The target is a helicase associated domain-containing protein from Streptomyces erythrochromogenes, or possibly one domain of it.

Target sequence: MNGRKRHLPRPPGETPAERRAALWDRNLGIAARYAAEHGHLHVPTGCIAEGLRLDAWLYRQRRAWRNGQLTPRQQAALTELGVAVEAPSASMQVPAAGDPG

Starting nanobody (VHH): QVQLVESGGSLVQPGGSLRLSCAASGRTVSSGVFGWFRQAPGKEREFVAAIISIGDATNYADSAKGRFTLSRDNTKNTVYLQMNSLKPDDTAVYYCAAMRKLVNFRAEEDYDYWGQGTQVTVSS

Computed backbone of the complex, before any changes:
Amino acid sequence: MNGRKRHLPRPPGETPAERRAALWDRNLGIAARYAAEHGHLHVPTGCIAEGLRLDAWLYRQRRAWRNGQLTPRQQAALTELGVAVEAPSASMQVPAAGDPG
Amino acid sequence: QVQLVESGGSLVQPGGSLRLSCAASGRTVSSGVFGWFRQAPGKEREFVAAIISIGDATNYADSAKGRFTLSRDNTKNTVYLQMNSLKPDDTAVYYCAAMRKLVNFRAEEDYDYWGQGTQVTVSS
């Protein structure tokens, strides 16, 4: 039994930017494990996976993507998990099924 | 253009072990979804295992759990299926498959790319 908080120790010399990237990657990993367990990433409203409100996290990623706040690496990773953001494309007539907000 | 080439299939005795390789070109194994399927003579192709490259998250068919392990080697751009405790029922052609983004990794129709297959025979 771990007798302490379950937070991972911070690596020595880690910058704030590196910490933010590591936390983002940790949450991406939770999404990937959910997808592996369920075969898809269609997360129900209110879903908590490994302590993360995964539905809310995915919603925030889609919003951040639309606002230009995700790096190309983050966009590629989300795309590979099947997380789509409506592209600004003339070929899109109807948005994808609504994302819970 | 994405190509997948399986290798490592052979004849093994029951209880034996075998490692299959799926060498990819045209895309990296560090991204996307890679799956293994198998088809025994006279049967439909069935899901064996899949790896979502992000986080190395894996899922196995019930028949493979505890005996088979997926892994990947980014330097060789290759996905491996380690098969232990092999049984005659594991005899099949094993296929590697890939999809660019996750839809349903258990559904063979959702995979975009397929290898030609490698024969595994477990003699009884």
């Amino acid at each position: 039994m771990n007798g302490r908080k379950r937070h991972l120790p911070r690596p020595p010399g880690e910058t704030p930017a590196e910490r933010r990237a590591a936390l983002w990657d940790r949450n991406l990993g939770i999404a990937a494990r959910y997808a592996a367990e369920h075969g898809h990433l269609h997360v129900p409203t209110g879903c908590i996976a490994e302590g993360l409100r995964l539905d809310a996290w995915l919603y925030r990623q889609r919003r951040a993507w639309r606002n230009g706040q995700l790096t190309p690496r983050q966009q590629a990773a989300l795309t590979e998990l099947g997380v789509a953001v409506e592209a600004p494309s003339a070929s899109m007539q109807v948005p994808a099924a609504g994302d819970p907000g | 253009q994405v190509q997948l080439v399986e290798s490592g299939g052979s004849l093994v005795q029951p209880g034996g072990s075998l490692r299959l390789s799926c060498a990819a070109s045209g895309r990296t194994v560090s991204s996307g979804v890679f799956g293994w399927f198998r088809q025994a003579p006279g049967k439909e192709r069935e899901f064996v295992a899949a790896i979502i490259s992000i986080g190395d998250a894996t899922n196995y068919a019930d028949s493979a759990k505890g005996r088979f392990t997926l892994s990947r080697d980014n330097t060789k751009n290759t996905v491996y299926l380690q098969m232990n405790s092999l049984k005659p029922d594991d005899t099949a052609v094993y296929y590697c498959a890939a999809m660019r983004k996750l839809v349903n990794f258990r559904a063979e129709e959702d995979y975009d790319y397929w290898g030609q297959g490698t024969q595994v025979t477990v003699s009884s």

Numbering is sequential along each chain, with no antibody scheme. The site spans two helical stretches of the target, L28 to H38 and A77 to L81, plus the adjoining loop residues G39 to L41 and G82. Every structure and outcome here is computed, and none is measured. Each round mutates the parent, meaning the best binder so far, and is compared with it.

## Round 1: positions 32 and 101

Changing G to R at position 32 (CDR1) and K to P at position 101 (CDR3) is expected to hurt. In the parent, the G32 backbone hydrogen bonds to target E80, and K101 rests against the same glutamate. The variant has no reliable pose, though either mutation could plausibly distort a loop beside E80.

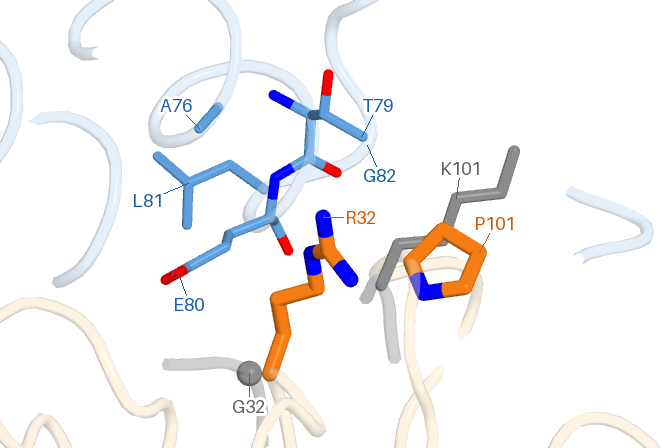
The mutations at 32 and 101 near target T79, E80 and L81, with old side chains gray, new ones orange and target residues blue. Dashes in these pictures mark polar contacts in a single prediction; the text follows the consensus of the predictions, so the two can differ.

## Round 2: positions 101 and 106

With K to R at position 101 and R to F at position 106, the binder is predicted to bind far better and becomes the parent. Arginine keeps a positive charge by target E80 and also reaches T79. Binder R106 had no stable contact, whereas phenylalanine lies against target H38 and G39. Binder F105 gains a backbone hydrogen bond to G39, although S31 loses its bond to E80. Either mutation could account for the gain.

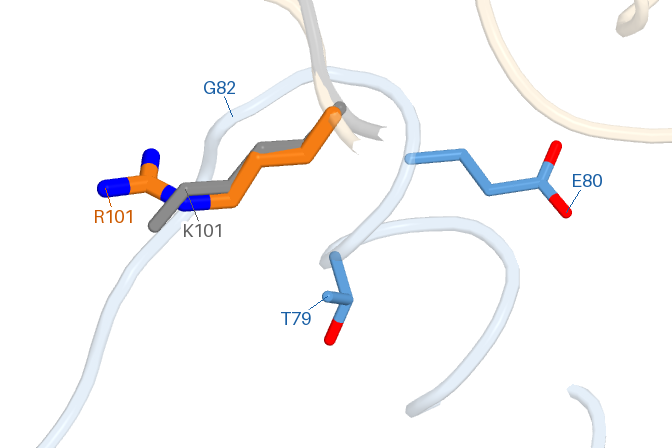
K to R at position 101, beside target T79, E80 and G82.

## Round 3: positions 52 and 105

The calculation disfavors I to G at position 52 (CDR2) with F to M at position 105. Methionine preserves the contacts with target A36 and G39, but glycine gives up the isoleucine's packing on A35 and A36. Uncovering these alanines may cost more than new contacts elsewhere repay.

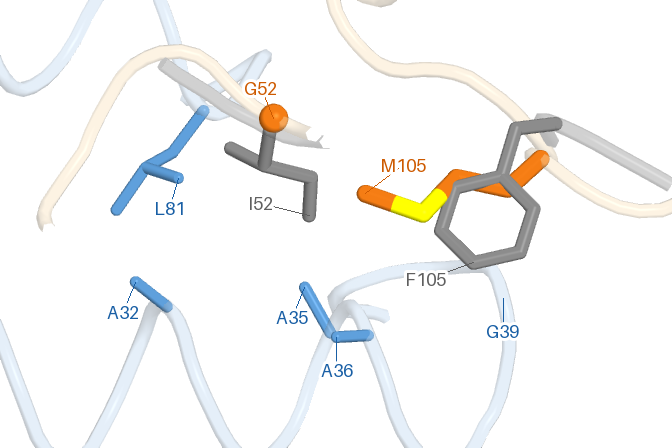
The mutations at 52 and 105, near target A35, A36 and G39.

## Round 4: position 100

R to P at position 100 outperforms in silico and is carried forward. The arginine had no stable contact, and proline only grazes target E80, while binder I54 gains packing on that residue. Proline restricts the backbone, so it may help by holding CDR3 in a suitable shape.

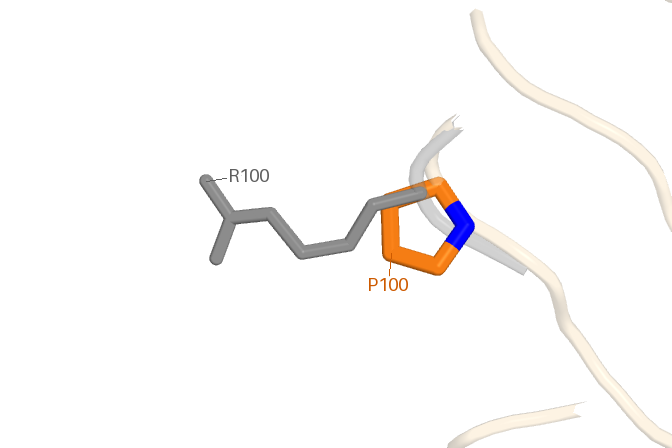
R to P at position 100, with no target residue near enough to draw.

## Round 5: positions 54 and 102

Together, I to N at position 54 and L to Y at position 102 are predicted to bind far worse. The parent's I54 nestles among target L28, A32, A77, E80 and L81, while its L102 meets H40 and L81. No dependable pose emerges. Polar asparagine may suit this largely nonpolar patch poorly, and tyrosine may be too bulky.

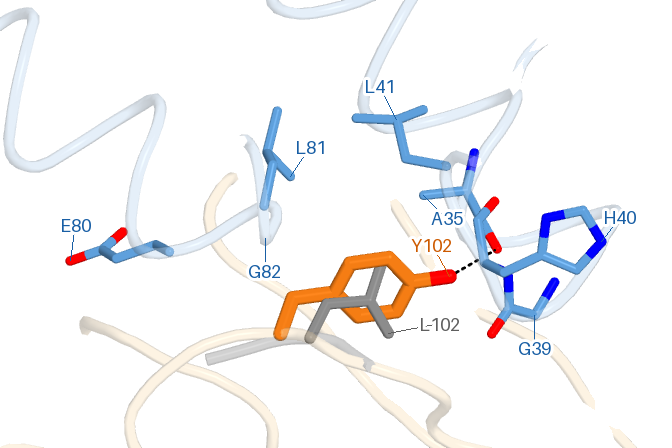
L to Y at position 102, near target H40, E80 and L81.

## Round 6: positions 52 and 104

I to K at position 52 with N to Q at position 104 is strongly disfavored by the calculation. Binder N104 only brushed target G39 and H40, whereas I52 covered A35 and A36. A charge against those alanines is the likelier problem, but the variant's pose is too uncertain to tell.

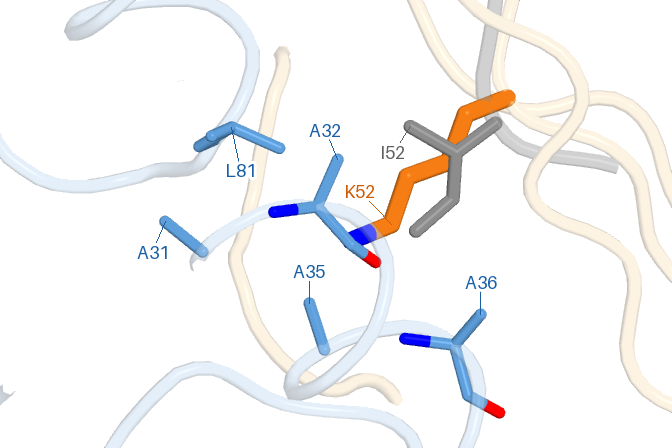
I to K at position 52 near target A35, A36 and L81, with the variant laid onto the parent's pose.

## Round 7: position 103

V to R at position 103 makes no appreciable predicted difference, so the parent stays. Both side chains merely skim target G39 and H40, which may explain why such different chemistry is tolerated.

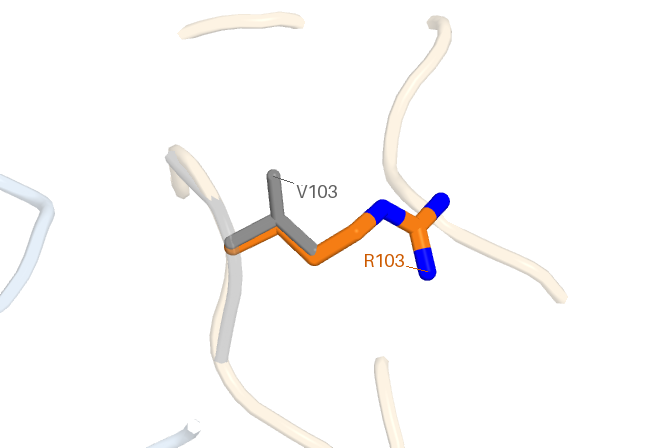
V to R at position 103, with no target residue within drawing range.

## Round 8: positions 104 and 105

The pairing of N to L at position 104 and F to M at position 105 underperforms in silico. Leucine turns a glancing contact into packing on target H40, and methionine retains the phenylalanine's contacts with A36 and G39. The contacts do not explain the decline.

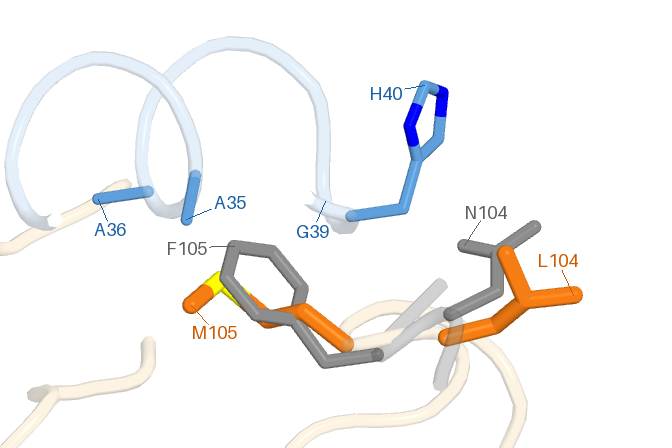
The mutations at 104 and 105, beside target A36, G39 and H40.

## Round 9: positions 57 and 105

A to P at position 57 with F to I at position 105 is expected to help, and both enter the parent. Where alanine had only slight contact, proline packs against target A32, R33 and A36, and it may also stiffen CDR2. Isoleucine keeps the packing on A36 and G39 and the backbone bond to G39. Binder L102 also picks up target A35. Neither mutation is tested alone, so the credit cannot be divided.

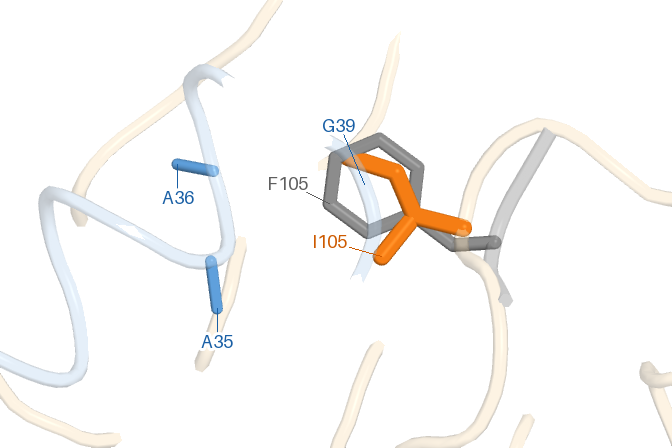
F to I at position 105, near target A35, A36 and G39.

## Round 10: position 52

The calculation is indifferent to I to L at position 52, and the parent is kept. Leucine still covers target A35 and A36 and adds A32, while binder L102 loses A35. A similarly sized aliphatic side chain seems to serve equally well.

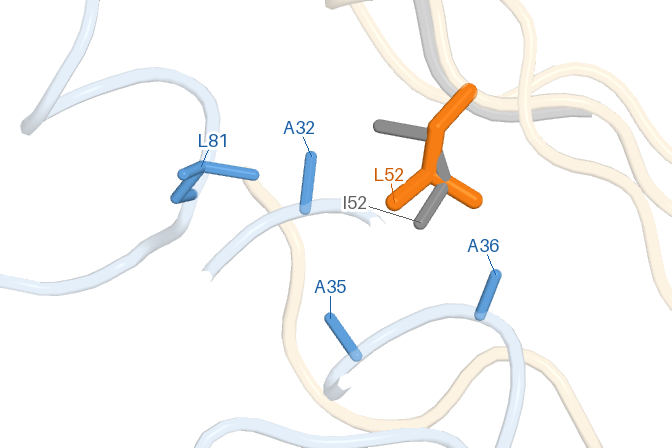
I to L at position 52, among target A32, A35, A36 and L81.

## Round 11: positions 31 and 102

S to F at position 31 plus L to N at position 102 is expected to hurt badly. The parent's S31 sits against target E80, and its L102 contacts A35, H40 and L81, with a backbone bond to E80. The variant cannot be placed reliably. Phenylalanine may crowd the glutamate, and asparagine may be a poor substitute for leucine's nonpolar surface.

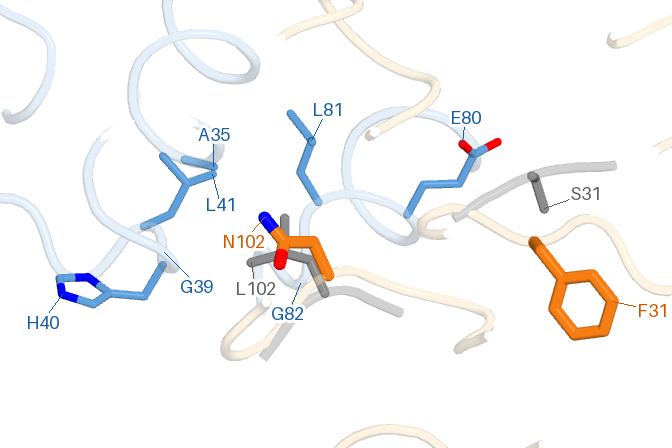
The mutations at 31 and 102 near target H40, E80 and L81, with the variant laid onto the parent's pose.

## Round 12: positions 58 and 106

T to S at position 58 and F to V at position 106 leave predicted binding about level, and neither is kept. Serine, like threonine, just grazes target A36. Valine loses the ring's packing on H38 and G39, suggesting that this contact is dispensable.

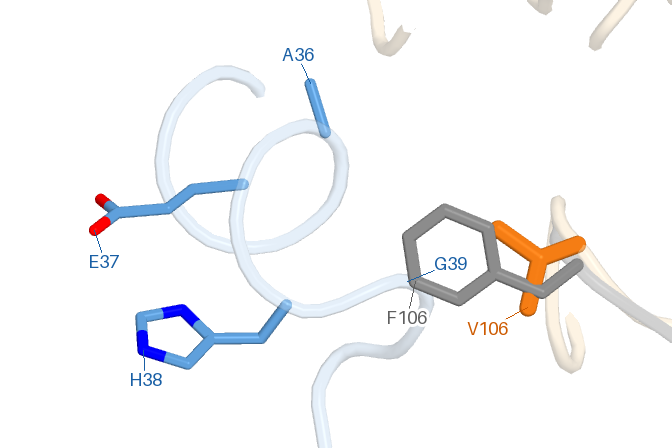
F to V at position 106, near target H38 and G39.

## Round 13: positions 100 and 105

A variant with P to S at position 100 and I to V at position 105 underperforms by a wide margin in silico. Serine skims target E80 as proline did, but probably leaves the loop more flexible. The shorter valine holds on to G39 but loses A36, and binder S31 no longer packs on E80. Both mutations may contribute.

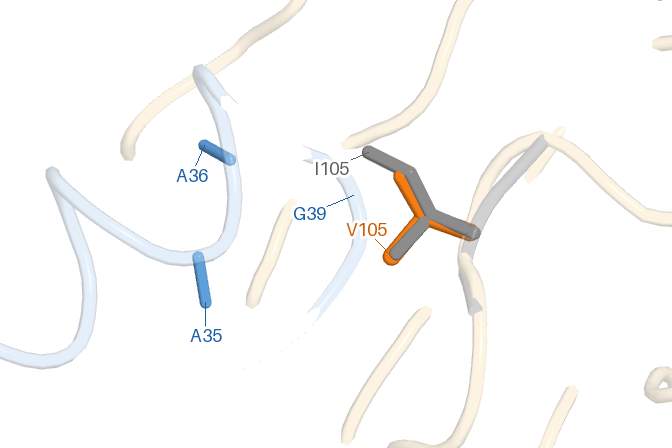
I to V at position 105, near target A35, A36 and G39.

## Round 14: positions 52 and 57

I to F at position 52 combined with P to D at position 57 is predicted to bind worse. Phenylalanine adds target L81 to A35 and A36. Aspartate keeps only target R33, an opposite charge, and gives up A32 and A36. Binder S31, L102 and I105 also lose packing, hinting at a disturbed fit.

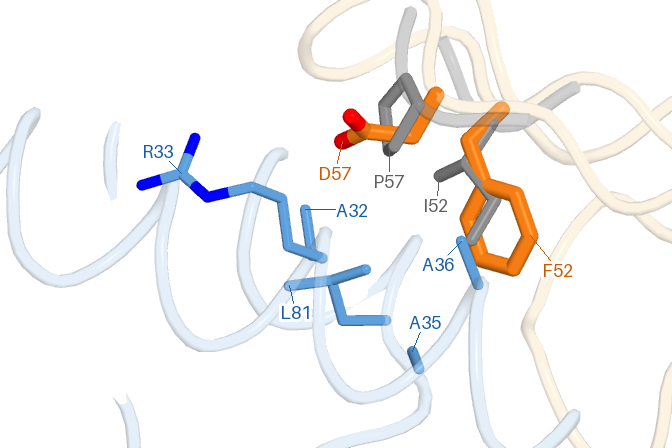
The mutations at 52 and 57, near target A32, R33, A36 and L81.

## Round 15: positions 54 and 101

I to L at position 54 with R to Y at position 101 is disfavored by the calculation. Leucine keeps most of the isoleucine's partners but misses target A32. Tyrosine still rests on T79, yet lacks a positive charge near E80. Either loss could matter.

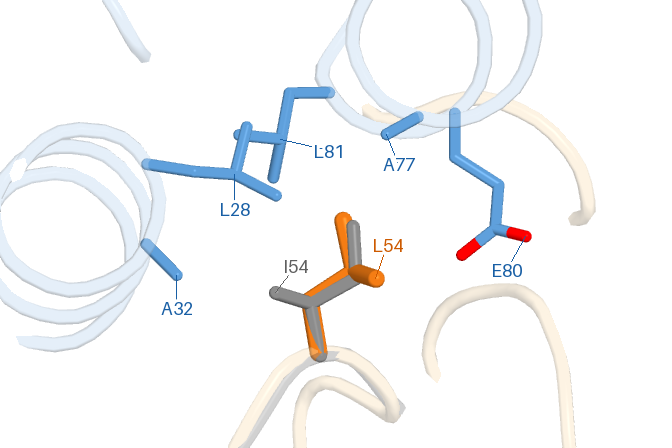
I to L at position 54 among target L28, A32, A77 and L81, with the old binder laid onto the new pose.

## Round 16: positions 52 and 57

With I to Y at position 52 and P to I at position 57, the binder is predicted to bind far worse. Tyrosine still packs on target A35 and A36 and adds hydrogen bonds to their backbone, while isoleucine keeps the proline's partners. Binder S31 trades packing on target E80 for a hydrogen bond, I54 loses E80, and L102 loses A35. The larger ring may displace its neighbors, or CDR2 may need proline's rigidity.

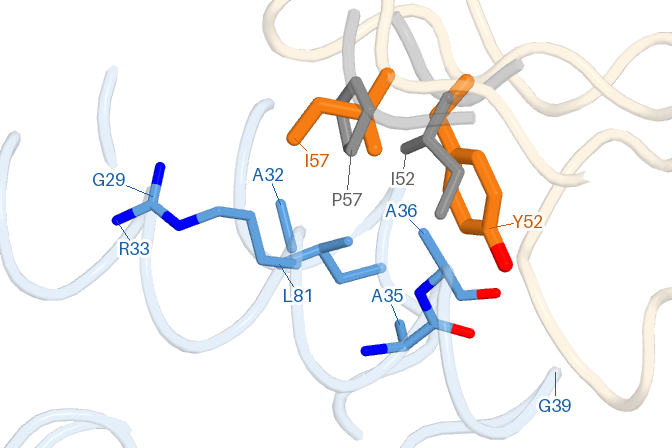
The mutations at 52 and 57, near target A32, R33, A35 and A36.

## The resulting design

The best design overall comes from round 9. It carries P57, P100, R101, I105 and F106, has a confidently modelled interface, and is predicted to bind far better than the starting nanobody.

Final sequence: QVQLVESGGSLVQPGGSLRLSCAASGRTVSSGVFGWFRQAPGKEREFVAAIISIGDPTNYADSAKGRFTLSRDNTKNTVYLQMNSLKPDDTAVYYCAAMPRLVNIFAEEDYDYWGQGTQVTVSS

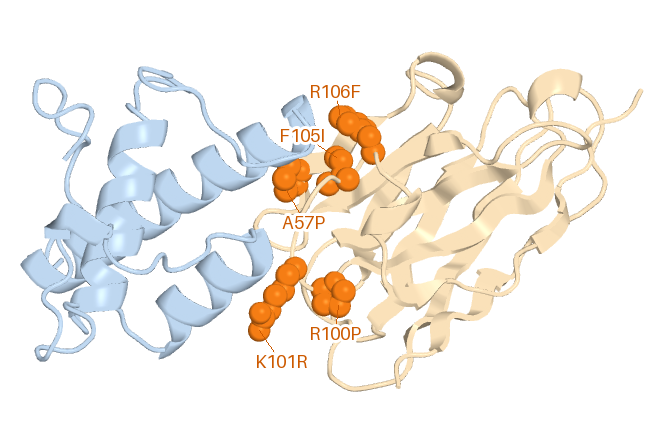
The final complex, with the target pale blue, the binder pale orange and side chains that differ from the start as orange spheres.

## What this target wants

The predictions favor medium-sized aliphatic side chains over the target's alanine- and leucine-rich surface: binder I or L at 52, I54, L102 and I105. They also favor proline at 100 and, with less direct evidence, P57 against the helix and R101 by target T79.

Hydrogen bonds complete the modelled interface. Binder S53 and the backbones of G32 and L102 engage target E80, while N59 and I105 bond to the backbones of A36 and G39. Positions 58, 103 and 106 appear more forgiving.

The calculations discourage glycine, lysine or aromatics at 52, asparagine at 54 or 102, tyrosine at 102, bulk at 31 or 32, and methionine or valine at 105. These warnings all come from paired mutations, so each is provisional. Extra contacts alone do not guarantee better predicted binding, and preserving the fit of neighboring residues seems to matter too.